The target is an FtsK gamma domain-containing protein from Bacillota.

Target sequence: MNFFEDELMKEAISEVLRQQKASTTMLQRRFHIGYNRAHRLIQHMETMGIISGKNGYEARKIIMDEGDVIFKYLR

Starting nanobody, numbered sequentially along the chain: EVQLVESGGGLVQAGGSLRLFCAASGFTIKNYALAWLRQAPGKRREWVAMIDVDGSANYADSVKDRFTISRDNAKNTVSLQMNSLKPEDTAIYFCAADRSTADDPRSGDTHWGQGTQVTVSS

Predicted structure:
Amino acid sequence: MNFFEDELMKEAISEVLRQQKASTTMLQRRFHIGYNRAHRLIQHMETMGIISGKNGYEARKIIMDEGDVIFKYLR
Amino acid sequence: EVQLVESGGGLVQAGGSLRLFCAASGFTIKNYALAWLRQAPGKRREWVAMIDVDGSANYADSVKDRFTISRDNAKNTVSLQMNSLKPEDTAIYFCAADRSTADDPRSGDTHWGQGTQVTVSS
Repeated sequence: MNFFEDELMKEAISEVLRQQKASTTMLQRRFHIGYNRAHRLIQHMETMGIISGKNGYEARKIIMDEGDVIFKYLR
Repeated sequence: EVQLVESGGGLVQAGGSLRLFCAASGFTIKNYALAWLRQAPGKRREWVAMIDVDGSANYADSVKDRFTISRDNAKNTVSLQMNSLKPEDTAIYFCAADRSTADDPRSGDTHWGQGTQVTVSS
């Protein structure tokens, strides 16, 4: 799997860590991108284990340790 | 005992420059990826820069082109040159080290420093 095919992936992960929030709306506003691209970035972060899955209307949570995210994915 | 100790923090006016150092003891940094993070008052810690074992570096967008991370394996230090400082760069800056590489499974422990205060006044 190439989660980094999208050139925004590292910046999106960094923004999620900085904001402690993982939503398509946040990424759309931050990067001036459409819904489908933002949603794909969020889905990839879920698959990578960085954030929780969708649970009704509850906000997604950051579930991976910060050191692990930084040193595994932001190289 | 494994330690990371940051230094070089202080008060600086906006537009100024500052160089932070992080000295490692109890281990050699040559096989470690090294990072700088920062935590502003009332905010969560954010990633700033990382330098891998091969010297390749990556930066957060907010500091790109203003900050430079460097490693000195001979002195067992990592440094952060900060130029064109802004009030929003005010934070406690932490260094971190992790042994994980492309060839080595995650070994478990990230080492963290205690932090050094950087205050940028306007």

All structures described here, and all gains, losses and neutral effects, are computational estimates rather than measurements.

## Variant 1: Asp52Glu and Ser100Met

Both mutations replace binder residues that hold the target's Arg75: Asp52 in CDR2 through a salt bridge, and Ser100 in CDR3 through a backbone hydrogen bond. The variant ranks lower than its parent, the starting nanobody. It has no reliably modelled pose, so contacts cannot explain the loss.

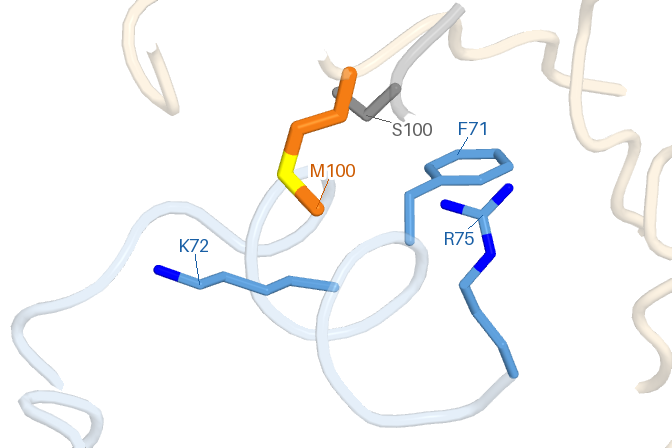
Ser100Met overlaid on the parent's pose near target Phe71, Lys72 and Arg75, with the old side chain gray, the new one orange and target residues blue. Here and below, any dashes link polar atoms that lie close in one sampled model; the text goes by what most predictions agree on, which may be fewer bonds.

## Variant 2: Asp52Glu and Arg106Asn

Asp52 pairs with target Arg75, while Arg106 in CDR3 forms a salt bridge with target Asp68. Replacing them is predicted to impair binding, and no dependable pose emerges. Glutamate keeps the charge but may be too long for position 52, although it has not been tested alone.

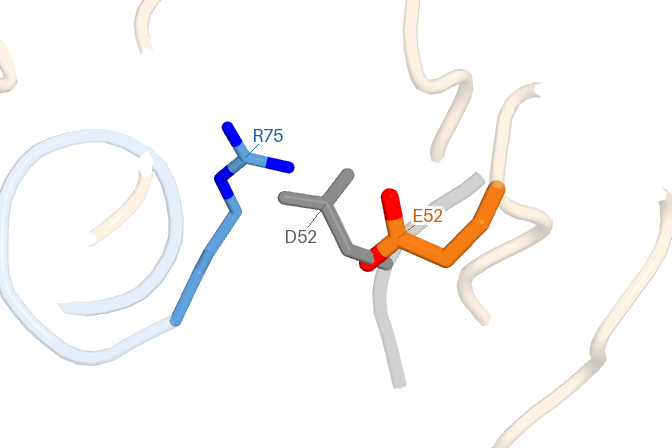
Asp52Glu beside target Arg75.

## Variant 3: Asn58Met

Asn58 in CDR2 only grazes the target's Lys10, Leu74 and Arg75. Methionine here is predicted to destabilize the complex. The binder can no longer be placed with confidence, but this single mutation suggests that the position prefers a shorter or more polar side chain.

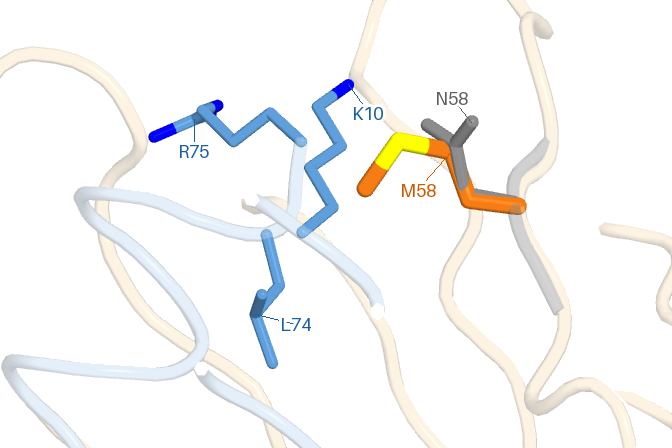
Asn58Met overlaid on the parent's pose, with target Lys10, Leu74 and Arg75.

## Variant 4: Ala33Val and Arg106His

Ala33 in CDR1 rests against the ring of target Phe71, and Arg106 pairs with target Asp68. Predicted binding is reduced, and the new contacts are uncertain. A branched valine may crowd Phe71, though the histidine could also contribute.

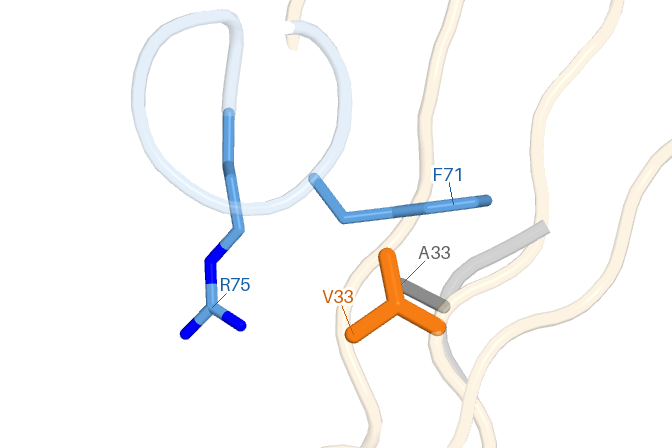
Ala33Val with target Phe71 and Arg75.

## Variant 5: Thr101Tyr and Thr110Ala

In CDR3, Thr101 brushes target Arg75 and Thr110 lies against target Phe71. Together the mutations are predicted to be harmful, leaving no trustworthy pose. Alanine may give up packing against the ring, or tyrosine may be hard to accommodate.

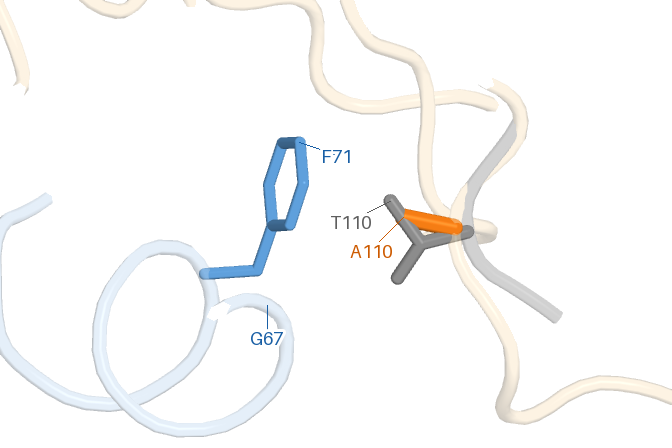
Thr110Ala with target Gly67 and Phe71.

## Variant 6: Ala33Phe and Asp98Trp

Ala33 and the CDR3 residue Asp98 both contact target Phe71, and Asp98 also sits near the like charge of target Asp68. The variant ranks lower, with no convincing placement on the target. Any relief of charge repulsion is probably outweighed by forcing large rings into space held by small side chains.

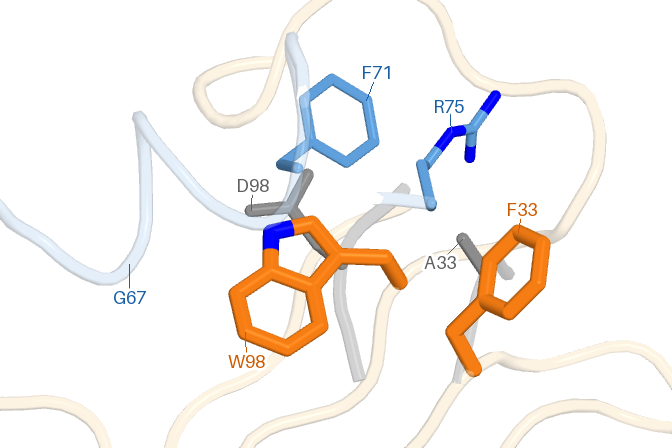
Asp98Trp and Ala33Phe with target Gly67, Phe71 and Arg75.

## Variant 7: Arg106Ser

This mutation changes only Arg106, the salt-bridge partner of target Asp68. Predicted binding is essentially unchanged, and the starting nanobody remains the parent. Ser106 makes no lasting contact with the target, so the bridge appears dispensable. That casts suspicion on Asp52Glu and Ala33Val in variants 2 and 4, although asparagine and histidine need not behave like serine.

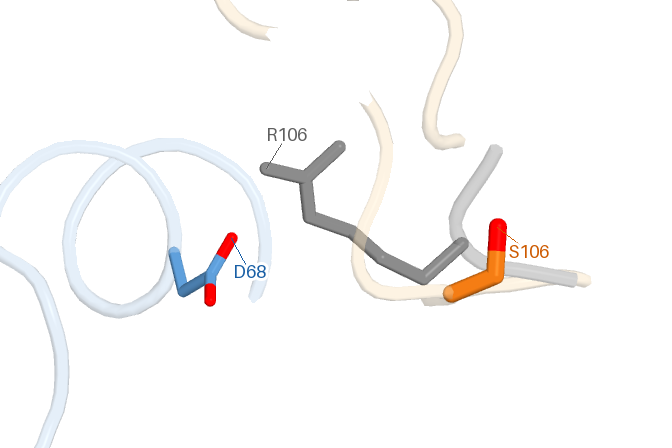
Arg106Ser beside target Asp68.

## Variant 8: Met50Leu and Asp104Gln

Met50 in CDR2 lies against the target's Ile70, Phe71, Leu74 and Arg75, whereas Asp104 in CDR3 has no persistent target contact. The pair is predicted to improve binding, and this variant becomes the parent.

Leu50 retains the packing except at Leu74, Gln104 stays out of contact, and the backbone hydrogen bond from binder Ser100 to Arg75 is lost. Leucine, shorter and less flexible than methionine, may suit this largely hydrophobic patch better, but this comparison cannot separate the two mutations.

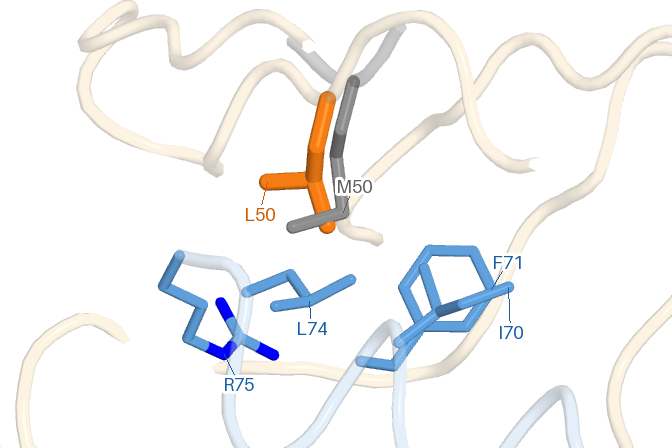
Met50Leu with target Ile70, Phe71, Leu74 and Arg75.

## Variant 9: Ala96Gly and Asp98Trp

Ala96 and Asp98, both in CDR3, sit against target Phe71. The variant ranks far lower than the new parent and yields no reliable pose. Glycine removes a packing methyl group and loosens the backbone, while tryptophan adds considerable bulk. Either could spoil the fit around the ring.

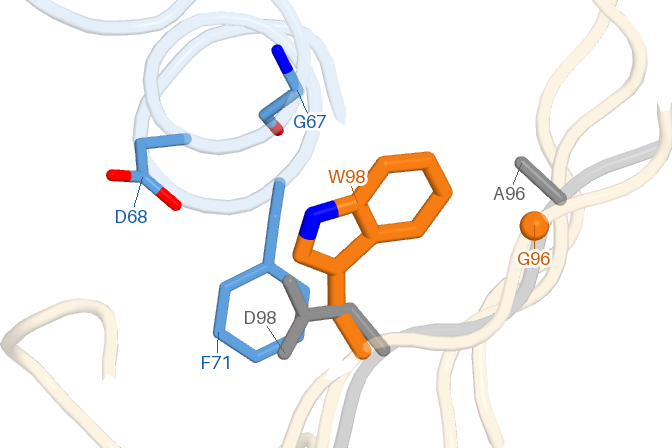
Asp98Trp and Ala96Gly with target Gly67, Asp68 and Phe71.

## Variant 10: Ala33Gly and Asp98Leu

The binder's Ala33 and Asp98 again supply the side chains being replaced, both neighbours of target Phe71. These mutations are predicted to destabilize the complex greatly, and its geometry is unresolved. As in variant 9, shrinking one neighbour while enlarging another does not balance out, which suggests that the shape of the pocket matters.

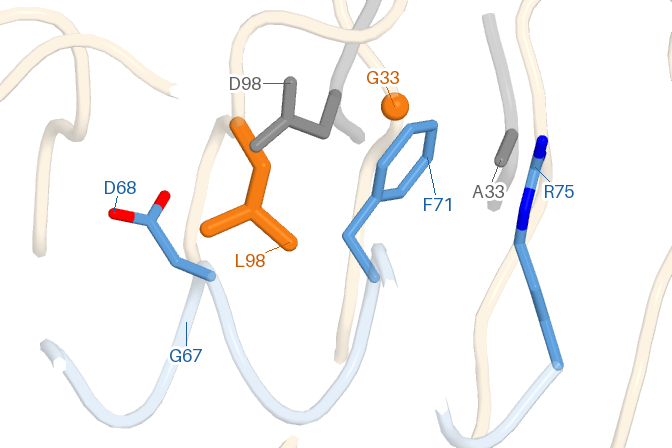
Asp98Leu and Ala33Gly with target Gly67, Asp68, Phe71 and Arg75.

## Variant 11: Ala97Met and Gly108Asn

These CDR3 residues make only glancing contact, Ala97 with target Phe71 and Gly108 with target Asp68. The combination is predicted to be harmful.

Met97 gains no further hold on Phe71, and Asn108 has no stable contact. Elsewhere in the binder, Asp52 gains packing against target Arg75 and Asp98 escapes the nearby charge of Asp68, but Ser100 loses a hydrogen bond that it still makes to Arg75 in the parent. These mixed changes may reflect an unfavorable shift of the loop.

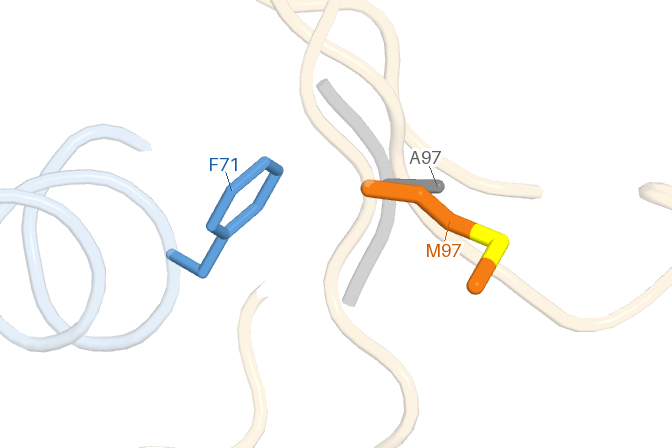
Ala97Met beside target Phe71.

## Variant 12: Leu50Phe

Leu50 nestles against the target's Ile70, Phe71 and Arg75. With phenylalanine in its place, predicted binding is reduced. Phe50 loses contact with Ile70, and binder Asn58 and Ser100 lose their hydrogen bonds to Arg75. The ring is probably too bulky, so hydrophobicity alone seems insufficient here.

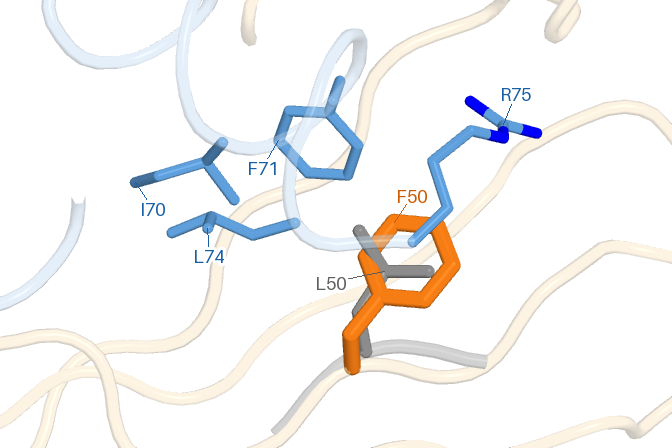
Leu50Phe with target Ile70, Phe71, Leu74 and Arg75.

## Variant 13: Asp52Trp and Pro105Tyr

Asp52 forms its salt bridge with target Arg75, which Pro105 in CDR3 only skims. The variant ranks lower than the parent.

Trp52 packs against the target's Phe71, Leu74 and Arg75. Tyr105 hydrogen-bonds to target Asp68 and lies against it, Phe71 and Lys72. Binder Trp47 gains a hydrogen bond to target Ser14, and binder Leu50 trades Arg75 for Leu74. However, Arg75 loses both the salt bridge and its hydrogen bond with binder Ser100, and the added contacts apparently do not repay that cost.

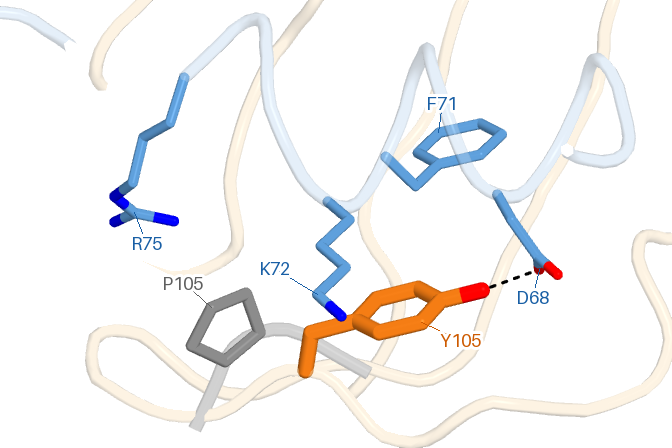
Pro105Tyr with target Asp68, Phe71, Lys72 and Arg75.

## Variant 14: Asn58Gln

In the current parent, Asn58 hydrogen-bonds to the backbone of target Leu74 and Arg75 and also leans on Arg75. Lengthening it by one methylene is predicted to impair binding severely. Gln58 keeps the packing but loses the backbone bonds, and the bond from binder Ser100 to Arg75 disappears too. The amide probably now overshoots its partners.

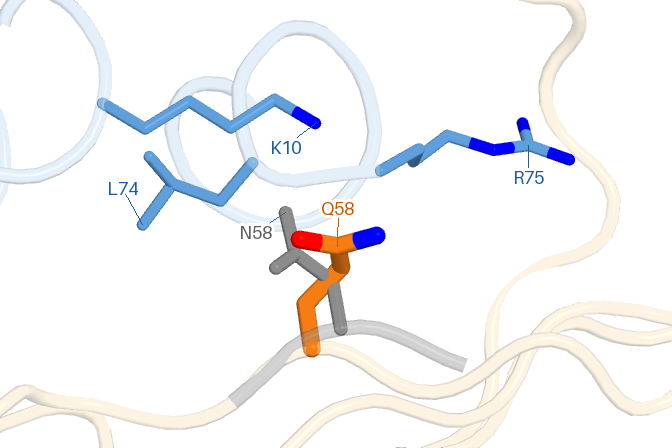
Asn58Gln with target Lys10, Leu74 and Arg75.

## Variant 15: Leu50Met and Asn58Thr

Leu50, which contacts target Ile70, Phe71 and Arg75, reverts to methionine, while threonine replaces the backbone-bonding Asn58. The pair is predicted to destabilize the complex. Met50 lacks the Ile70 contact. Thr58 still bonds to the backbone of target Leu74 and packs against Arg75, but no longer bonds to the latter. From this variant alone, either loss could be responsible.

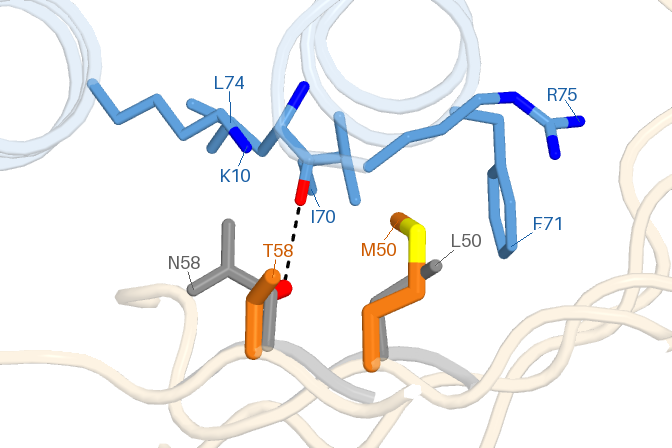
Leu50Met and Asn58Thr with target Lys10, Ile70, Phe71, Leu74 and Arg75.

## Variant 16: Asn58Thr

Here Leu50 stays, and only Asn58, bonded to the backbone of target Leu74 and Arg75, is replaced. Predicted binding is improved, and the variant becomes the parent.

Thr58 makes the same contacts as in variant 15, and binder Pro105 gains packing against target Lys72. Compact and polar, threonine seems to fit where the longer methionine and glutamine do not. Since variants 15 and 16 differ only at position 50, they also show that leucine is favored over methionine in this background, plausibly through its contact with target Ile70.

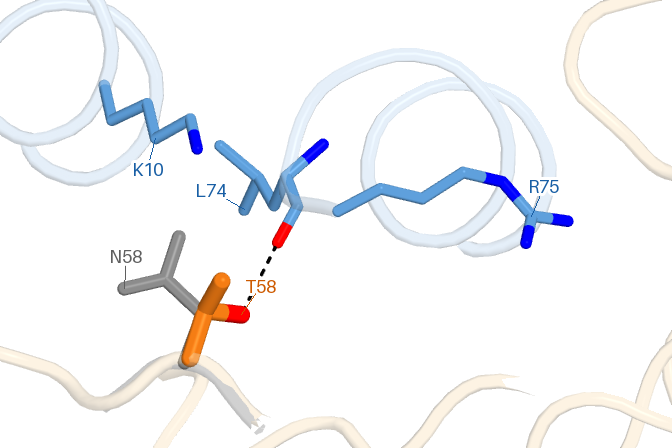
Asn58Thr with target Lys10, Leu74 and Arg75.

## Variant 17: Lys30Arg and Arg106Ser

Lys30 in CDR1 makes no sustained target contact, and Arg106 now only grazes target Asp68. The mutations are predicted to stabilize the complex, and both are kept. Arg30 likewise stays out of contact and Ser106 remains marginal to Asp68, so the contacts do not explain the gain. Arg106Ser was neutral in an earlier parent, but neither mutation is isolated in this one.

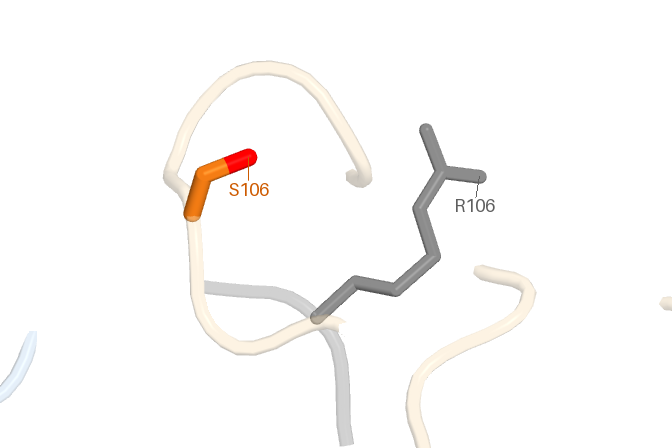
Arg106Ser with the old binder overlaid on the new pose, where no target residue is near enough to be drawn.

## The resulting design

Variant 17 is the best design overall. It carries Lys30Arg, Met50Leu, Asn58Thr, Asp104Gln and Arg106Ser, ranks far higher than the starting nanobody, and has a confidently predicted interface.

Final sequence: EVQLVESGGGLVQAGGSLRLFCAASGFTIRNYALAWLRQAPGKRREWVALIDVDGSATYADSVKDRFTISRDNAKNTVSLQMNSLKPEDTAIYFCAADRSTADQPSSGDTHWGQGTQVTVSS

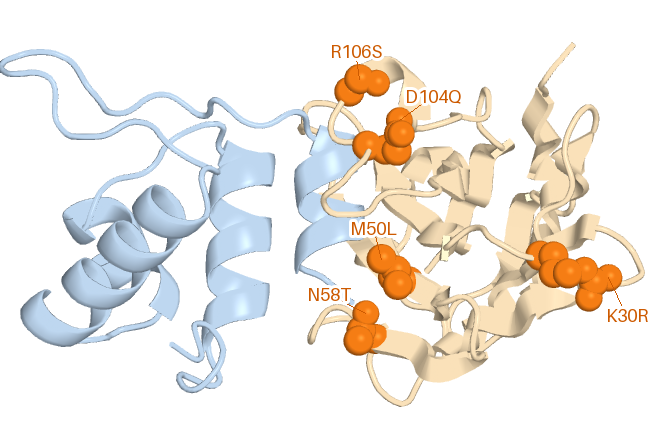
The whole final complex, with the target pale blue, the binder pale orange and side chains that differ from the start shown as orange spheres.

## What this target wants from a binder

The predictions favor a close-fitting pocket around target Phe71, lined by the binder's small Ala33, Ala35, Ala96, Asp98 and Thr110. Leucine at position 50 completes it and reaches target Ile70, ranking above methionine and phenylalanine. At target Leu74 and Arg75, the favored partners are short and polar: Asp52 for the salt bridge and Thr58 for a hydrogen bond to the backbone.

The binder's framework supplies much of the remaining interface, though no variant tests it. Leu37 and Trp47 cover target Ile70, with Trp47 also reaching Leu74. Arg45 pairs with target Glu66, against which Trp112 rests. Arg44 and Glu46 meet the target around Arg18, and Asp61 contacts target Glu11.

The predictions argue against remodelling the Phe71 pocket with bulky residues or glycine, even to remove the like charge at Asp98, and against replacing Asp52, although this evidence comes from paired mutations. Single mutations disfavor phenylalanine at position 50 and long side chains at position 58, while the salt bridge from position 106 appears expendable.